# Shaping a minibinder for a bacterial MmyB-like domain

A lone arginine stands out on this patch of the ligand binding domain of a bacterial MmyB-like transcription regulator. It is the only residue there likely to carry a full charge, in a site otherwise made of threonine-rich strand, histidines and largely nonpolar side chains.

The target sequence: MELPLRERNDLLLSAGYAPVYPQTPLDDPGLEHVRTALRHILTGHLPYPAIVVDARHELVLANDAFDLLTEGIAEHLLRPPINVLRLSLHPDGLASRIVNLEQWAQHILDRIPRDDLYEELSGYVPNAAPGPDHVGFAVPVRLRSARGELRLTTTITTFATALDVTVSELKLEAFLPADATTAALLAG

The starting binder, 64 residues long: MRIELDSPSAEPLRPYLERMLRIFEELNDDGDDVITFRFSYGDNVFEARLYLDGERYRVDIKAV

Here is the predicted structure of the unmutated complex.
């Protein structure tokens, strides 16, 4: 199993070596080609919502279809930095529109460390039972929208060949229709 | 379609993989013969290898 680049740098430092993998700010001019490629990837997912998030679950980029998911959310949750996990589980965010909220919250809480964010998010959905009741199944999130109920499955893509710590920690999240009705609603 | 999947259980992922293939075809300035990426679906992590076999791209998907 290969270590993440950040952990490889940490291991090198602990052994008395210099770090090998750079960590370039994402807005650096040297990463313009990365930002351009990410925007292209996001556009290629249209009409399905897609976003790029960083290691802190903060929104980096979104395509226009993501606007359908964020309609009516309180403005303070949409001011950067936007934590997408908070956005989904906060009572003033998406939580009131998620039909299967407890199931969705369980999936999120099972996939993050037990840190300050975990404690915050678990407070929003106290009935979310920890544990793998649906291990191995893609459970669609059921989200109310202006176009009707969307049933979405998520994919999270990482880029295995990145040689920069910042880039290696980016995740592309695509929201795919789980059924033909949702696909039609997204197509407009 | 240009994608040949090695498992029937991967068919729900076909629309996603077709989009990723199109995107990577447009971005592959280096002319790489094989493009590899990882993605999660449900509770499983997969590794996809996209490669050109003649005039058709193939996708091999393997659970990690």
């Amino acid at each position: 199993m290969e270590l993440p680049l950040r952990e490889r740098n940490d291991l090198l430092l602990s052994a008395g070596y210099a770090p090998v993998y750079p960590q370039t700010p994402l807005d650096d001019p040297g990463l313009e080609h990365v930002r351009t490629a990410l925007r292209h990837i996001l556009t290629g997912h249209l009409p399905y919502p897609a976003i790029v998030v960083d290691a802190r679950h903060e929104l980096v980029l979104a395509n226009d279809a993501f606007d359908l998911l964020t309609e009516g959310i309180a403005e303070h949750l949409l001011r950067p930095p936007i934590n997408v996990l908070r956005l989904s589980l906060h009572p003033d965010g998406l939580a009131s529109r998620i039909v299967n909220l407890e199931q969705w919250a369980q999936h999120i809480l099972d996939r993050i460390p037990r840190d300050d964010l975990y404690e915050e998010l678990s407070g929003y959905v106290p009935n979310a039972a920890p544990g793998p009741d649906h291990v191995g199944f893609a459970v669609p999130v059921r989200l109310r929208s202006a176009r009707g109920e969307l049933r979405l499955t998520t994919t999270i893509t990482t880029f295995a060949t990145a040689l920069d710590v910042t880039v290696s920690e980016l995740k592309l999240e695509a929201f795919l229709p789980a059924d033909a009705t949702t696909a039609a609603l997204l197509a407009g | 379609m240009r994608i040949e999947l090695d498992s029937p259980s991967a068919e729900p992922l076909r629309p996603y993989l077709e989009r990723m293939l199109r995107i990577f075809e447009e971005l592959n300035d280096d002319g790489d013969d094989v493009i590899t990426f990882r993605f999660s679906y449900g509770d499983n992590v997969f590794e996809a290898r996209l490669y050109l076999d003649g005039e058709r791209y193939r996708v091999d998907i393997k659970a990690v």

All structures here are computed, and each verdict on binding comes from scoring a modelled interface rather than from an experiment. Every mutant is built on, and compared with, the current lead. At first that is the starting binder, which the predictions cannot place on the target with any confidence.

## The binder's helix, first strand and adjoining loop

The first mutant has threonine in place of Phe37 and lysine in place of Ser40, both on the binder's first strand, and the result is a predicted loss. The strand gives up an aromatic ring and gains a positive charge. With no reliable placement before or after, contacts cannot explain the drop.

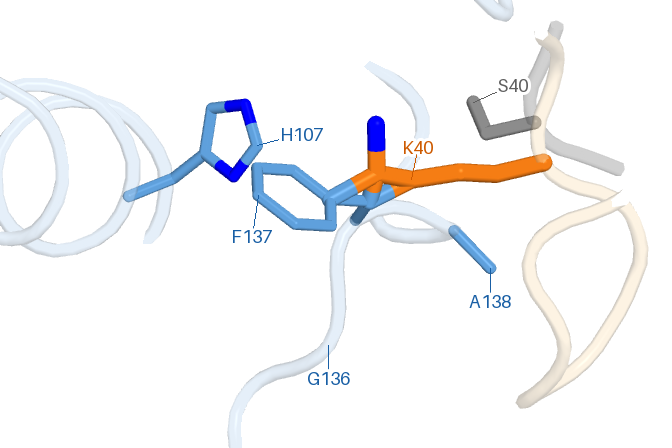
Lysine in place of Ser40 near target His107, Phe137 and Ala138, with the old binder laid onto the new pose, the old side chain gray, the new one orange and target residues blue. Only one of the repeated predictions is pictured each time, with dashes for its possible hydrogen bonds; the discussion ignores those that don't recur across predictions.

Asparagine in place of Glu26 and of Phe37, with arginine in place of Tyr41 and of Asp43, is predicted to impair binding. These substitutions span the helix, strand and loop and make the binder considerably more positive. Its position on the target remains uncertain.

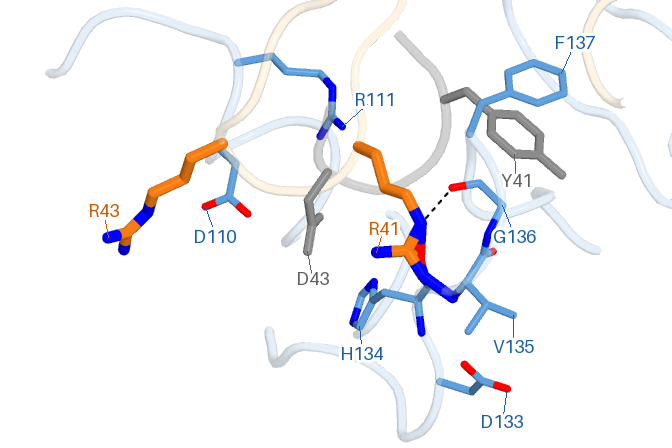
Arginine in place of Tyr41 and Asp43 near target Asp110, Arg111 and Phe137, with the old binder laid onto the new pose.

Next come arginine in place of Tyr16, histidine in place of Arg19 and glutamine in place of Glu26 on the helix, plus phenylalanine in place of Arg38 on the strand. This is a predicted loss. No dependable complex emerges, so the blame cannot be assigned.

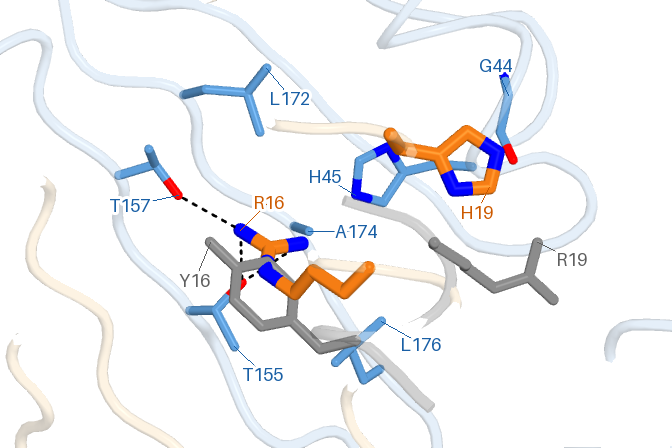
Arginine in place of Tyr16 and histidine in place of Arg19 near target His45, Thr155 and Leu176.

Leucine in place of both Tyr16 and Phe37 is predicted to weaken binding. Trading the rings for smaller, branched side chains keeps both positions hydrophobic, but leaves the docking unresolved.

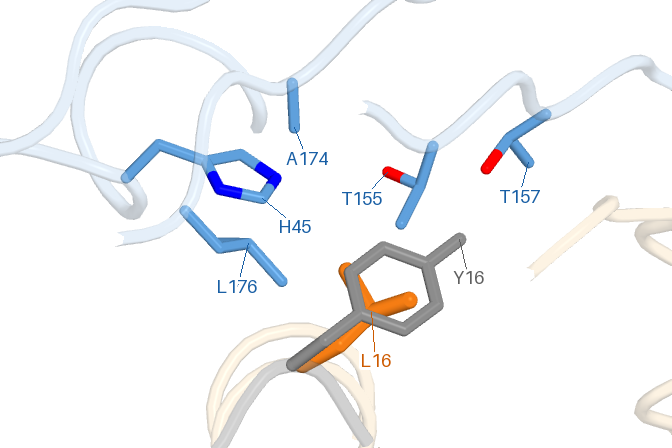
Leucine in place of Tyr16 near target His45, Thr155, Thr157 and Leu176.

With isoleucine in place of Met20 and phenylalanine in place of Leu27, the outcome is a predicted loss. Both helix positions stay greasy while changing shape, and there are no trustworthy contacts to compare.

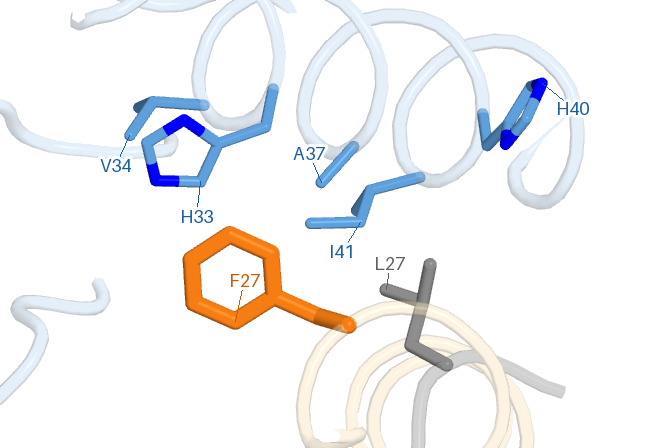
Phenylalanine in place of Leu27 near target Ala37, His40 and Ile41.

Glutamate in place of Arg19, on its own, is predicted to impair binding. Reversing this charge on the helix does not settle the binder onto the target.

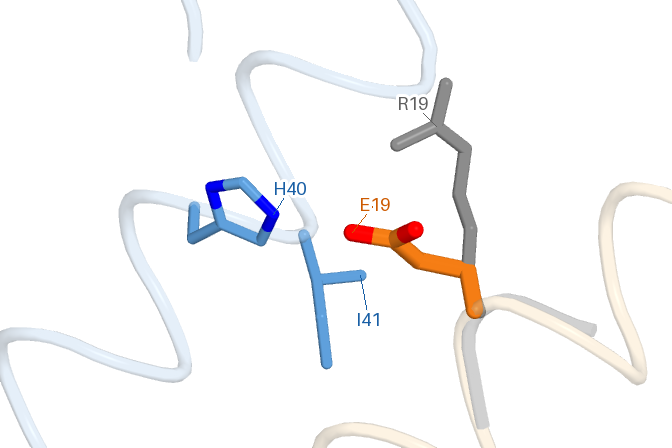
Glutamate in place of Arg19 near target His40 and Ile41, with the old binder laid onto the new pose.

Another mutant carries arginine in place of Pro8, leucine in place of Phe37, methionine in place of Gly42 and glycine in place of Asp43, for a predicted loss. The loop's flexible glycine effectively shifts along by one position and an acid disappears, but the model is too uncertain to show what matters.

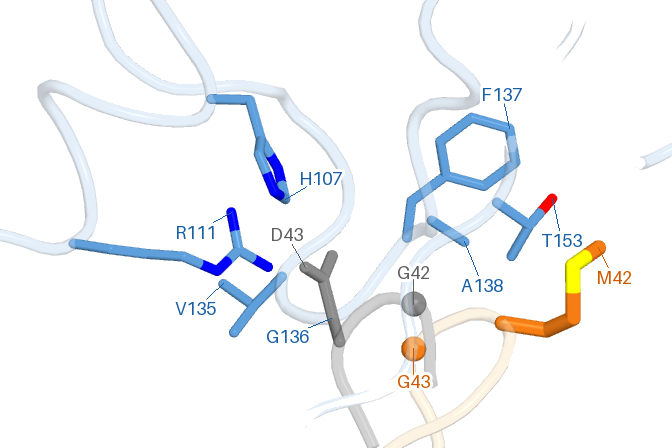
Methionine in place of Gly42 and glycine in place of Asp43 near target Arg111, Phe137 and Ala138.

Combining leucine in place of Tyr16, glutamine in place of Arg19, histidine in place of Phe37 and threonine in place of Gly42 is predicted to reduce binding. Helix, strand and loop all change, without yielding a credible interface.

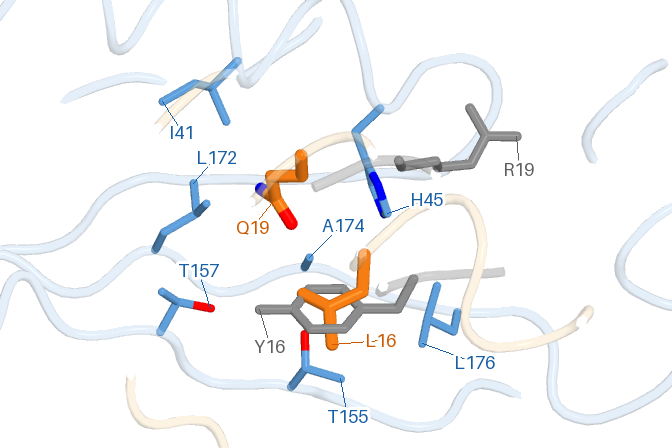
Leucine in place of Tyr16 and glutamine in place of Arg19 near target Ile41, His45 and Leu176.

Histidine in place of both Tyr16 and Arg19 gives a predicted loss. Histidine can both stack and hydrogen bond, but no well-defined complex shows it doing either. The starting binder remains the current lead.

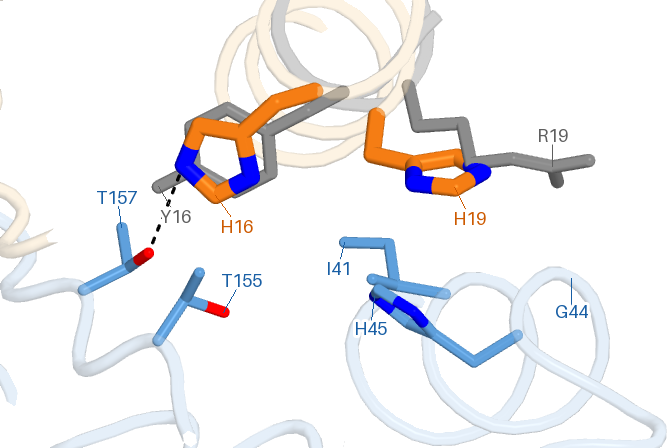
Histidine in place of Tyr16 and Arg19 near target Ile41, Gly44 and His45, with the old binder laid onto the new pose.

## Binder position 40 and its neighbors

Glutamate in place of Ser40 brings a large predicted gain. The binder now has a defined position, with the backbone of its Glu40 hydrogen bonded to that of target Ile156. The backbone of binder Arg38 pairs likewise with target Thr158, so the binder's strand runs alongside the target's, while its helix rests against target His40, Ile41 and His45.

Serine could make the same backbone bond, so the contact does not explain why glutamate helps. One possibility is that negative charge suits a site containing target Arg111, which would fit the earlier loss with lysine here, although Glu40 shows no salt bridge. This mutant becomes the current lead.

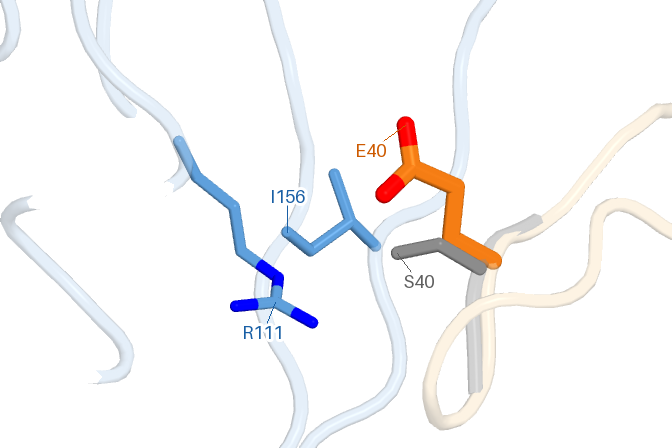
Glutamate in place of Ser40, with target Arg111 and Ile156.

Valine in place of Pro15, phenylalanine in place of Arg38, arginine in place of Glu40 and glutamine in place of Gly42 are together predicted to impair binding. The backbone bonds at binder positions 38 and 40 survive, and packing even grows locally: Val15 meets target Tyr48, Phe38 meets target Ala160 and Gln42 meets target Ala138.

Elsewhere, binder Ser9 leaves target Phe137, binder Tyr41 leaves target Ala138, and binder Arg19 switches its hydrogen bond from the backbone of target His45 to that of Gly44. Reversing the charge at position 40 is a plausible culprit, but it is not tested alone. Glu40 stays.

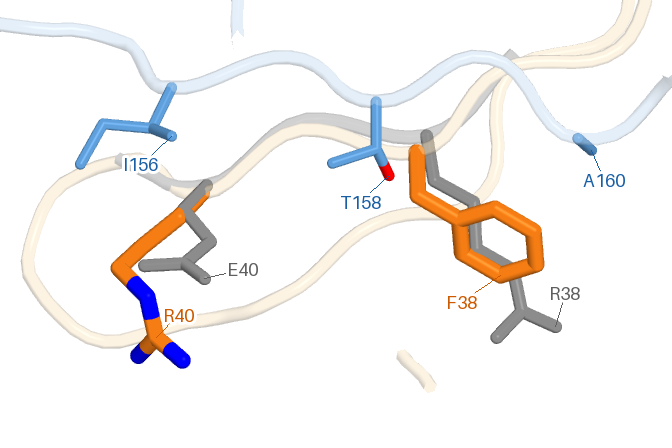
Phenylalanine in place of Arg38 and arginine in place of Glu40 beside target Ile156, Thr158 and Ala160.

## Around the target's histidines and threonines

Tyrosine in place of Leu27, on the binder's helix, produces a predicted loss. Leucine nestles against target His40 and Ile41, whereas tyrosine only grazes His40. Binder Glu26 also loses its packing on that histidine, although binder Phe39 picks up target Thr155. The longer, rigid ring seems to fit this spot less snugly, and the current lead keeps its leucine.

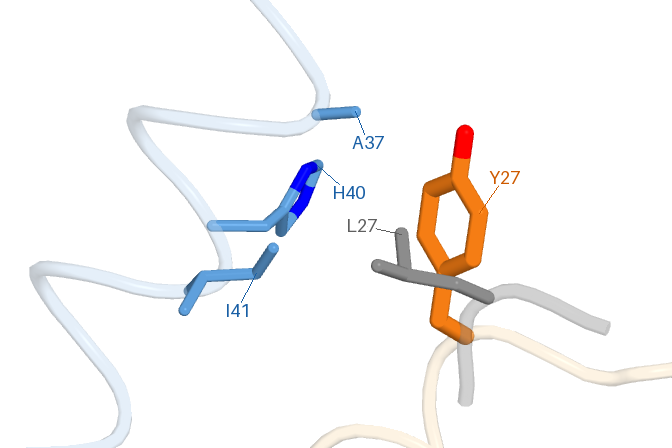
Tyrosine in place of Leu27 beside target Ala37, His40 and Ile41.

Glutamate in place of Tyr16, paired with leucine in place of Phe37, is predicted to improve binding. Tyr16 lies against target His45, Thr155 and Leu176 and hydrogen bonds to Thr157. Glu16 gives up the threonines but keeps the other packing and hydrogen bonds to His45, a natural partner for a carboxylate. On the strand, Phe37 only brushes target Thr157 and Thr158, while Leu37 packs against Thr157 and Phe159.

Binder Met20 also reaches target Ile41, and the backbone of binder Thr36 bonds to target Ala160, extending the strand pairing. Binder Arg19 and Arg22 lose their hydrogen bonds to the target's backbone. The smaller side chains may let the binder seat more closely, though neither substitution can take sole credit. Leu37 appeared earlier in losing mutants, which had other changes and lacked Glu40. Both substitutions join the current lead.

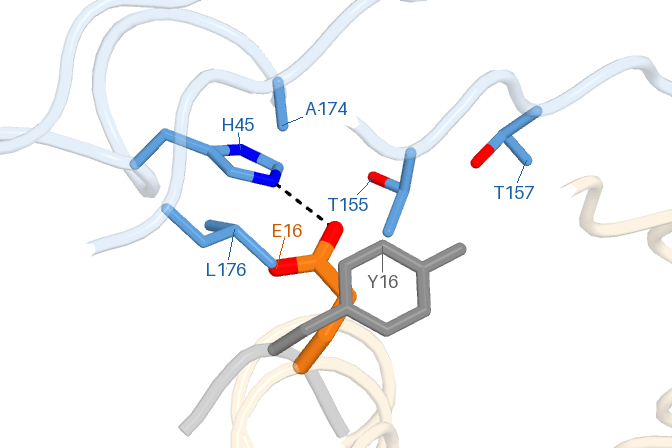
Glutamate in place of Tyr16 beside target His45, Thr155, Thr157 and Leu176.

The next mutant has tyrosine in place of Leu27, glutamate in place of Val34, leucine in place of Thr36 and isoleucine in place of Phe39, and it earns a predicted gain. Leu36 keeps the backbone bond to target Ala160, while its packing moves from that residue to Thr161. Ile39, whose branched shape suits strands, contacts target Thr155 as well as the Thr157 that phenylalanine touched. Glu34, like the valine before it, makes no lasting contact.

Tyr27 retains target His40 but loses leucine's contact with target Ala37, and binder Glu26 loses a hydrogen bond to His40. Meanwhile binder Met20, Tyr41 and Asn44 gain packing on target Leu172, Thr153 and Phe137, respectively. Since Tyr27 alone was a predicted loss in an earlier background, it may be a passenger here, with the strand substitutions supplying the benefit. All four are carried forward.

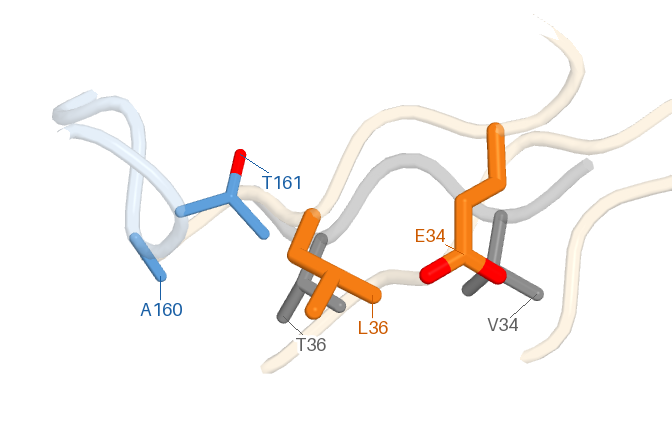
Leucine in place of Thr36 and glutamate in place of Val34, with target Ala160 and Thr161.

## The binder loop beside target Arg111

Glycine in place of Asp43 causes a large predicted loss. The aspartate forms a salt bridge with target Arg111, and its backbone hydrogen bonds to target Phe137. Glycine loses both and merely skims Phe137 and Ala138.

The effect spreads, as binder Glu16, Ile23 and Ile39 lose their packing on target Leu176, Gly44 and Thr155, respectively. New hydrogen bonds from binder Arg19 and Tyr27 do not compensate. Because this is a single substitution, it suggests that Asp43 anchors the loop, through its charge and perhaps by restraining a backbone that glycine would loosen. The current lead keeps Asp43.

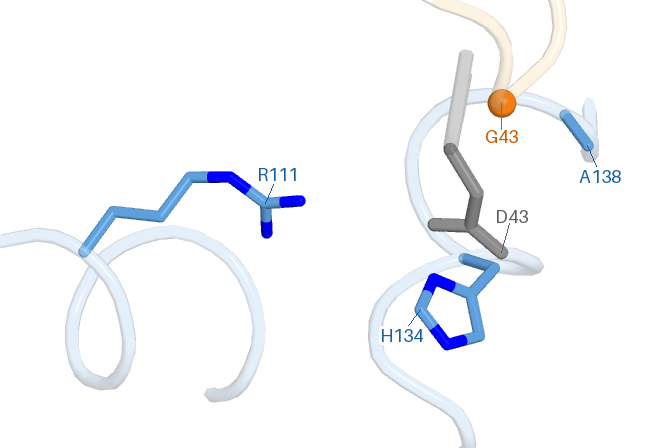
Glycine in place of Asp43 near target Arg111, His134 and Ala138.

## The assembled interface

The best design overall carries Glu16, Tyr27, Glu34, Leu36, Leu37, Ile39 and Glu40. It has a confidently modelled interface and is predicted to bind far better than the starting binder.

Its sequence: MRIELDSPSAEPLRPELERMLRIFEEYNDDGDDEILLRIEYGDNVFEARLYLDGERYRVDIKAV

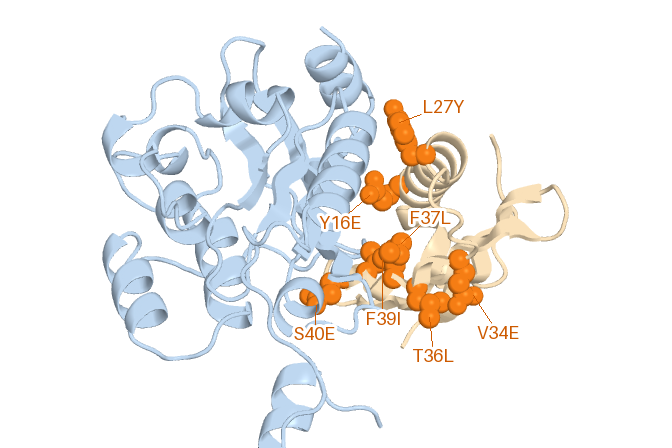
The final complex, with the target pale blue, the binder pale orange and side chains that differ from the start shown as orange spheres.

The predictions favor a binder that pairs a strand with the target's, using backbone at binder positions 36, 38 and 40 to meet target Ala160, Thr158 and Ile156. Branched aliphatic side chains at binder positions 36, 37 and 39 suit the neighboring threonines and Phe159, while binder Tyr41 covers target Phe137, Ala138, Thr153 and Thr155. On the binder's helix, the favored arrangement has Glu16 bonding to target His45, Arg19 lying against His45 and Tyr48, and hydrophobic Met20 and Ile23 covering target Ile41.

The clearest predicted preferences are for acids: glutamate at binder position 40, and aspartate at 43 facing target Arg111. The models argue against glycine at 43 and, less directly, against positive charge at either position. Extra bulk at binder position 27 also deserves caution, since added size there does not by itself buy a better predicted fit.